# Antibody variants against an EMBRYO DEFECTIVE 1674-like protein

The target was an EMBRYO DEFECTIVE 1674-like protein from Solanoideae, possibly a single domain of it, and the binder was an antibody Fv.

Target sequence: MAEANSFTLSSSFLKQVYLYDWWLIKADIGDGSKRLGVGGFTAKERPDGRVFHSTTIAKRRDTTTLVTVDGITILLSGFINRCRTLQNGFSSEVLKLF

Starting Fv: VH: QVQLQESGPGLVKPSETLSLTCTVSGGSKILFFKYWGWIRQPPGKGLEWIGSIFSSDRTSYNPSLKSRVTISVDTSKNQFSLKMNSMTAADTAVYYCARIDNFYFGGSSGFSTDYLQYWGQGTLVTVSS VL: QSALTQPPSVSGAPGQRVAISCTGSSANIGGGNAVHWYQQLPRTAPKLLIYGNDKRPSGVPDRFSGSQSGTSASLVITGLQPEDEADYFCQSDDSRDYSIVFGTGTKVTVL

Antibody residues carry the prefix H: (heavy) or L: (light), and unprefixed residues belong to the target. Numbering is sequential along each chain. All structures and outcomes came from computation, and none was measured experimentally.

The site included a strand running from Val51 to His53, the loop before it bearing Arg50, Phe41 on another strand, and a helical patch of Cys83, Arg84 and Gln87. CDR-H3 lay along the first strand, CDR-H1 and CDR-H2 reached the helix and Phe41, and CDR-L3 met Arg50.

Each variant was built on, and compared with, the best design up to that point, called the parent sequence.

## 1. H:S109L + H:D114Y

These CDR-H3 replacements were predicted to diminish binding sharply. In the parent sequence, H:Ser109 had rested against Phe52 and Ser54 and hydrogen-bonded to Asp70 and the Thr55 backbone, while H:Asp114 had formed a salt bridge with Arg50.

The variant could not be placed reliably on the target. Leucine has no hydroxyl and tyrosine no charge, so losing either polar interaction, or adding bulk, may have been responsible.

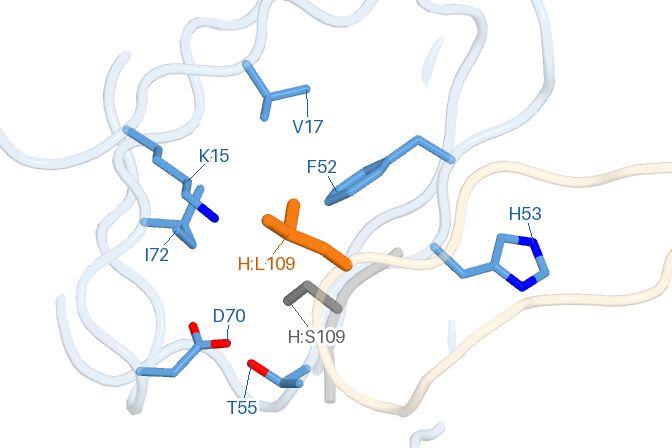
H:S109L near target Phe52, Thr55 and Asp70, with the old side chain gray, the new one orange and target residues blue. In every panel, a dashed line is a polar contact in that particular model; the description keeps to bonds found in a majority of the models.

## 2. H:G107N + H:G110T + H:S112K + L:D93A

This variant came out far behind in the prediction, with no dependable binding geometry. H:Gly110 and H:Ser112 had paired backbone to backbone with His53 and Val51, as neighboring β-strands do. H:Gly107 had only grazed Asp28 and Thr55, and L:Asp93 had formed a salt bridge with Arg50.

Branched threonine or long, positive lysine might have disrupted the close strand pairing, but the individual effects could not be separated.

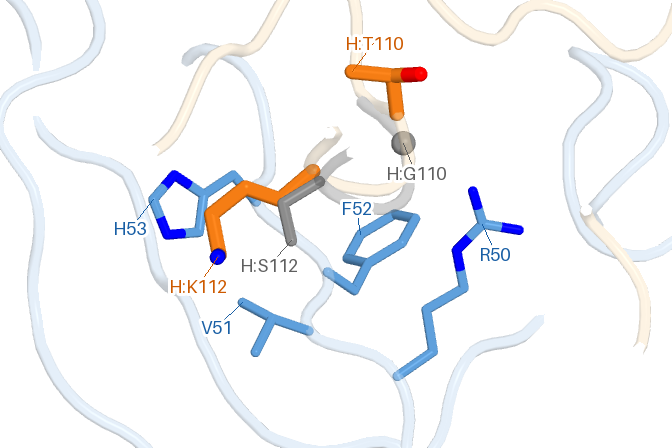
H:S112K and H:G110T beside target Arg50, Val51, Phe52 and His53.

## 3. H:G110A + L:G31D

Predicted binding was essentially unchanged. H:Ala110 kept the backbone hydrogen bond to His53, suggesting room for a methyl group, and CDR-L1 position 31 made no lasting contact as either residue.

H:Tyr35 picked up Phe41, while L:Asp93 lost its salt bridge to Arg50, which therefore looked dispensable. The parent sequence was retained.

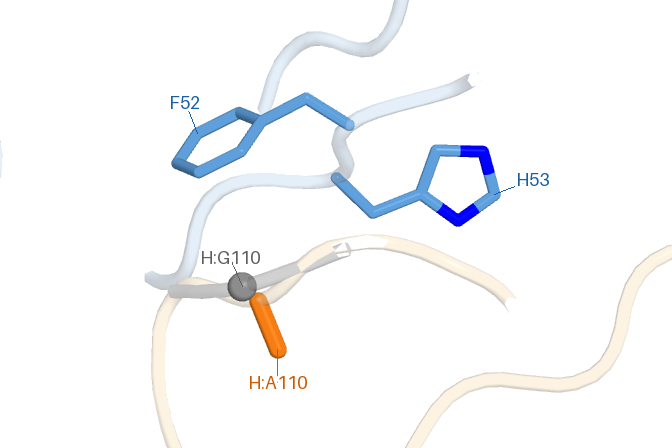
H:G110A next to target Phe52 and His53.

## 4. H:F33H + H:R58D

This pair was expected to reduce affinity greatly. H:Phe33 in CDR-H1 had covered Cys83, Arg84 and Gln87. H:Arg58 in CDR-H2 had lain against Phe41, formed a salt bridge with Asp21 and hydrogen-bonded to the Ala43 backbone.

No trustworthy complex emerged. Placing a negative aspartate near Asp21 was a plausible cause, although the histidine could also have contributed.

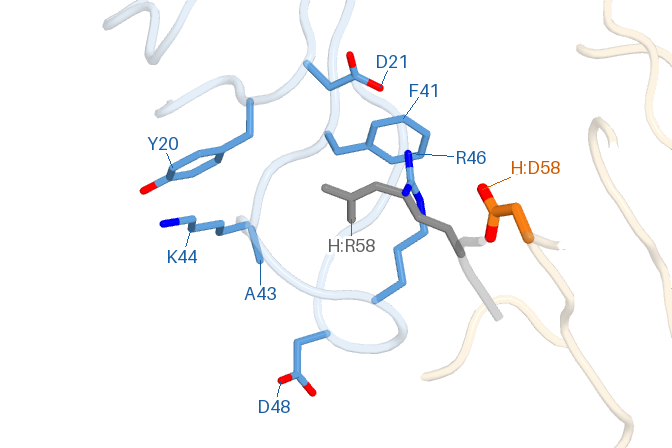
H:R58D among target residues including Asp21, Phe41 and Ala43.

## 5. H:S60V + H:S112I

A large drop in binding was predicted, and the antibody's position again became uncertain. H:Ser60 in CDR-H2 had merely brushed Pro47, whereas H:Ser112 had hydrogen-bonded to the Val51 backbone. Crowding of that strand pairing by branched isoleucine seemed the likelier explanation.

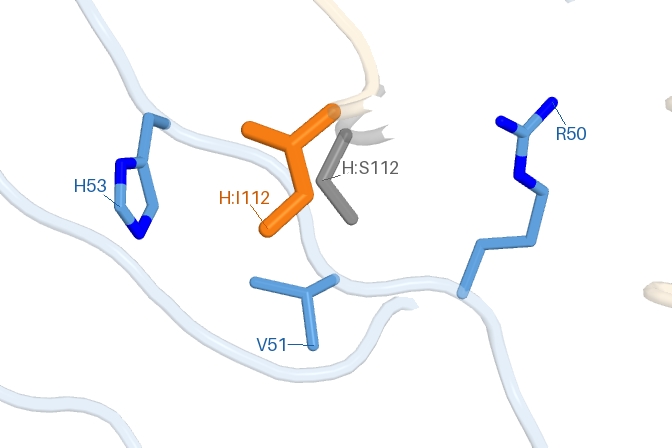
H:S112I beside target Arg50, Val51 and His53.

## 6. H:G106P

This single CDR-H3 replacement was predicted to boost binding. Glycine had scarcely reached Asp28, but the proline ring packed against it. Proline also restricts the backbone, which may have held the loop in a suitable shape.

Elsewhere, H:Phe32 gained contact with Cys83 and Gln87, and H:Arg58 lost its hydrogen bond to Ala43. The variant became the parent sequence.

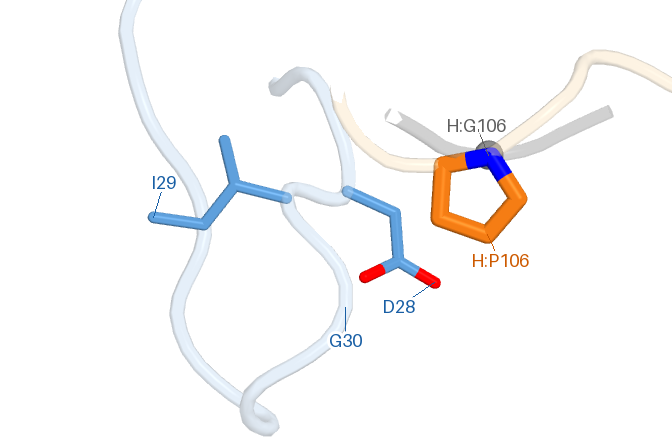
H:G106P by target Asp28, Ile29 and Gly30.

## 7. H:S108K + H:S112A

The variant came out ahead in the prediction. H:Ala112 preserved the pairing and packing with Val51 and added a backbone hydrogen bond to Arg50. H:Lys108, like the serine before it, only skirted His53, Ser54, Thr55 and Asp70.

H:Arg58 gained packing against Arg46, while H:Tyr35 left Gly49 and H:Phe32 left Cys83. Alanine's small size appeared to suit the strand, but neither replacement could be credited alone. Both were carried forward.

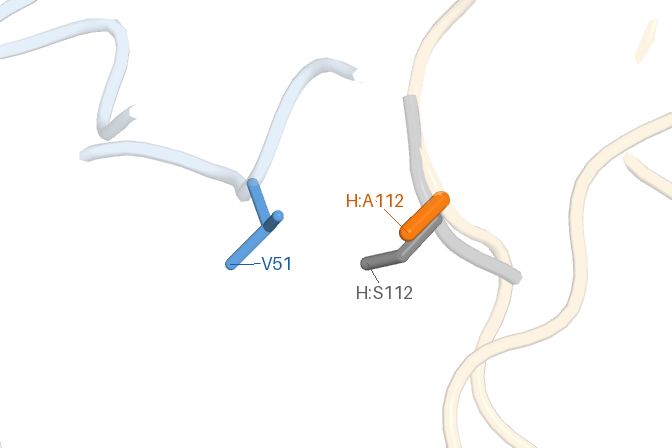
H:S112A against target Val51.

## 8. H:F33G

Removing this aromatic ring made no appreciable difference to predicted affinity. Its packing on Arg84 and Gln87 vanished, and a salt bridge appeared between H:Lys66 and Asp48. Either the ring contributed little or the new bridge compensated. The replacement was not kept.

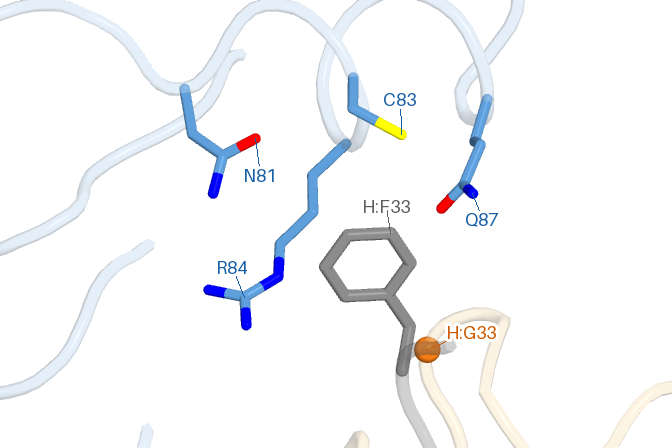
H:F33G facing target Asn81, Cys83, Arg84 and Gln87.

## 9. H:F32Y + H:R58Y + H:T59N + H:Y104W

Together these were expected to reduce affinity. H:Tyr58 still packed on Phe41 and Arg46 but could not form arginine's salt bridge with Asp21. H:Tyr32 touched Cys83 instead of Gln87, H:Asn59 lost a faint contact with Pro47, and H:Trp104 reached Val51 as well as His53.

The larger rings brought no net benefit, though the contacts did not single out a cause for the decline. The parent sequence stood.

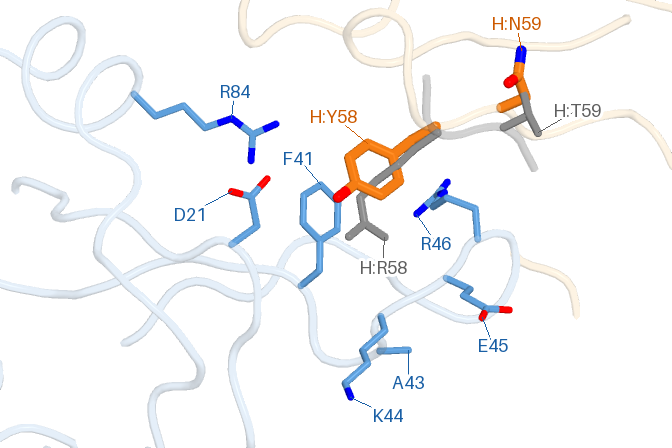
H:R58Y and H:T59N near target Asp21, Phe41 and the Ala43 to Arg46 loop.

## 10. H:F33M + H:T59V + H:S60V + H:F111W

This set finished level with the parent sequence in the prediction and was not adopted. H:Trp111 in CDR-H3 packed on Thr42, Arg50 and Phe52 as phenylalanine had. H:Met33 kept Arg84 but lost Gln87, and both valines stayed marginal to Pro47.

Tolerance of H:Val60 here pointed toward H:Ile112 as the problem in variant 5. H:Arg58 also lost its Asp21 salt bridge without evident cost, so that bridge alone probably did not explain variants 4 and 9.

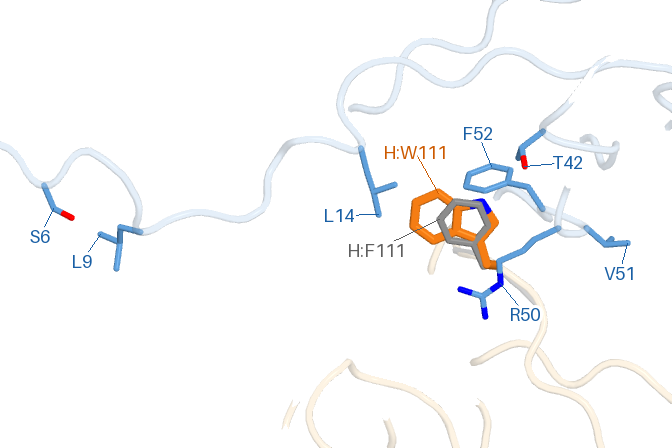
H:F111W among target residues including Thr42, Arg50 and Phe52.

## 11. H:F54Y

Adding a hydroxyl to this CDR-H2 ring left predicted binding about where it was. Phenylalanine had packed on Phe41 and Arg84, whereas tyrosine held only Phe41 and made no hydrogen bond to the target. The salt bridge from H:Arg58 to Asp21 again disappeared, and the parent sequence remained.

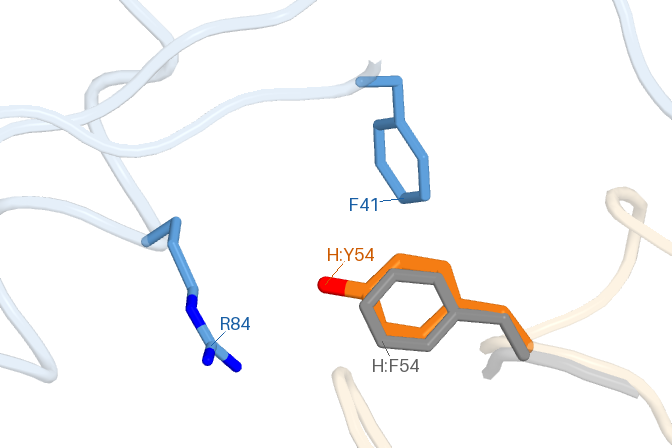
H:F54Y with target Phe41 and Arg84.

## 12. H:F33G + H:D57G + H:G110S + H:A112S

No clear change in affinity was expected, and none of these was carried forward. H:Gly33 gave up the helix, and H:Gly57 lost aspartate's packing and backbone hydrogen bond with Arg46. Packing on Val51 by H:Tyr35 and position 112 was lost, as was that of H:Phe54 on Phe41.

Both serines nevertheless maintained the backbone hydrogen bonds to Arg50, Val51 and His53. This suggested that the pairing mattered more than those peripheral contacts, and that serine and alanine both fitted position 112.

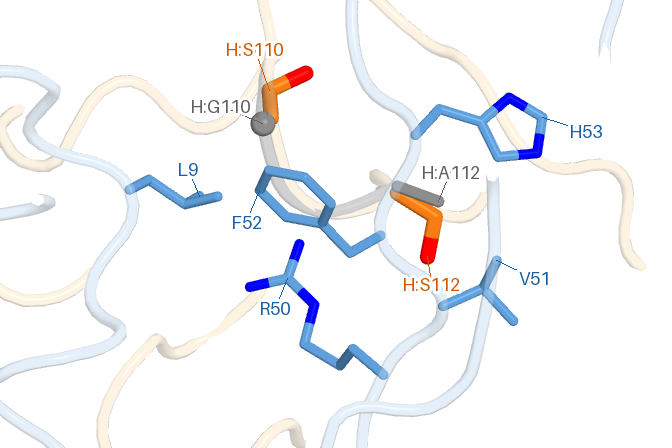
H:G110S and H:A112S along target Arg50, Val51, Phe52 and His53.

## 13. H:F32G + H:F54Y + H:N102E + L:D93Y

This combination was expected to enhance affinity. In CDR-H3, H:Asn102 had made no stable contact, but glutamate packed on Val51 and formed a salt bridge with Arg84. H:Tyr54 now hydrogen-bonded to Arg84 while keeping phenylalanine's packing there and on Phe41. H:Gly32 largely withdrew from Gln87.

L:Tyr93 traded aspartate's salt bridge for packing against Arg50, which also gained a hydrogen bond from L:Ser95, and L:Tyr98 settled on Pro47. Since H:F54Y alone had been neutral, the gain probably needed other replacements, with the glutamate a plausible but unproven contributor. This variant became the parent sequence.

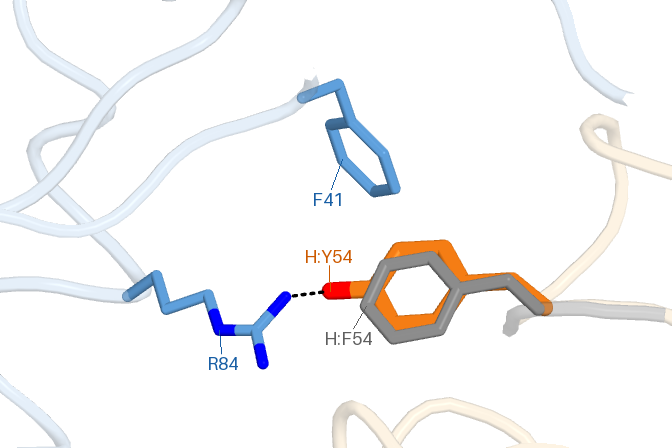
H:F54Y shown alongside target Phe41 and Arg84.

## 14. H:F111Y + L:G31P

The prediction barely distinguished this variant from the parent sequence, which was kept. H:Tyr111 held Thr42, Arg50 and Phe52 but lost Ser11 and Leu14, and L:Pro31 dropped glycine's glancing contacts with Leu9 and Ser10.

Hydrogen bonds from L:Asn33 and L:Ser95 to Arg50 disappeared, while H:Ala112 regained packing on Val51. Position 111 seemed to accept any of the aromatic rings tried.

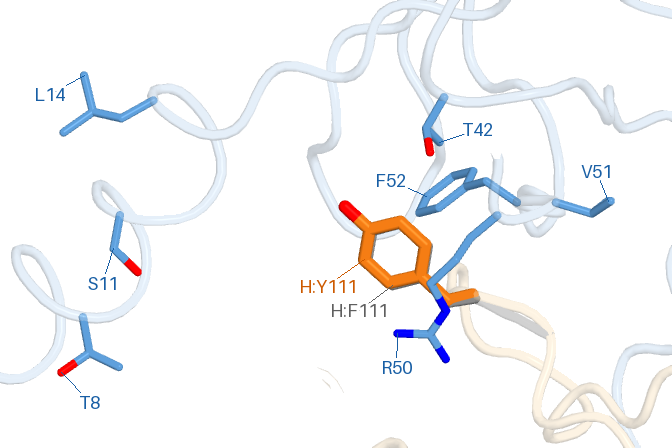
H:F111Y surrounded by target residues including Ser11, Leu14, Thr42, Arg50 and Phe52.

## 15. L:Y98L

Predicted binding held steady with this CDR-L3 replacement. Tyrosine had packed on Pro47 and Asp48, whereas the smaller leucine only grazed Asp48, and H:Phe111 lost touch with Leu14. These edge contacts apparently contributed little, and the leucine was not retained.

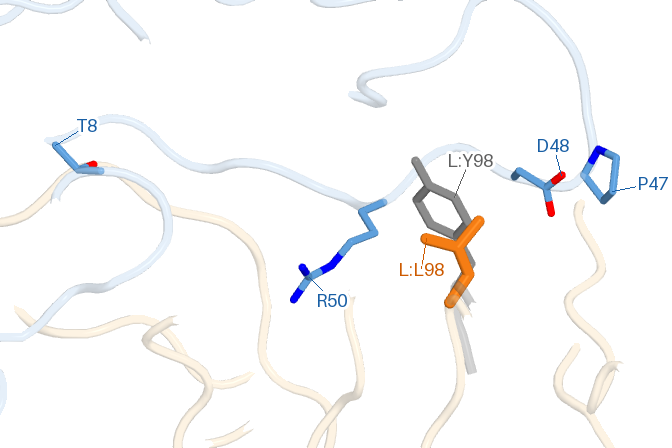
L:Y98L near target Thr8, Pro47, Asp48 and Arg50.

## Resulting design

Variant 13 was the best overall, carrying H:F32G + H:F54Y + H:N102E + H:G106P + H:S108K + H:S112A + L:D93Y. It came out far ahead of the starting Fv in the prediction, and its interface was modelled with confidence.

Final Fv: VH: QVQLQESGPGLVKPSETLSLTCTVSGGSKILGFKYWGWIRQPPGKGLEWIGSIYSSDRTSYNPSLKSRVTISVDTSKNQFSLKMNSMTAADTAVYYCARIDEFYFPGKSGFATDYLQYWGQGTLVTVSS VL: QSALTQPPSVSGAPGQRVAISCTGSSANIGGGNAVHWYQQLPRTAPKLLIYGNDKRPSGVPDRFSGSQSGTSASLVITGLQPEDEADYFCQSYDSRDYSIVFGTGTKVTVL

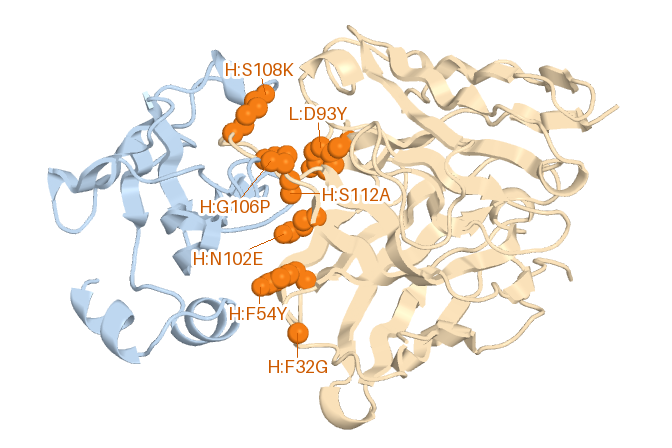
The whole final complex, with the target pale blue, the antibody pale orange and side chains differing from the start as orange spheres.

## What the predictions favored

The interface centered on CDR-H3 pairing with Arg50 to His53. The predictions favored small residues there: glycine, alanine or serine at H:110, and alanine or serine at H:112. Between them, H:111 suited an aromatic ring against Thr42, Arg50 and Phe52. H:Ser109 supplied hydrogen bonds to Thr55 and Asp70, and H:Pro106 against Asp28 was the only replacement shown to help by itself.

The best design met Arg84 with acidic H:Glu102 and the hydroxyl of H:Tyr54, and Arg50 with L:Tyr93 and the polar L:Asn33 and L:Ser95. H:Arg58 against Phe41 appeared worth keeping, whereas H:33 and L:98 tolerated smaller side chains.

The predictions argued against lysine or isoleucine at H:112, threonine at H:110, aspartate or tyrosine at H:58, and the pair H:S109L + H:D114Y. Each was tested only in combination, so the individual blame remained an inference.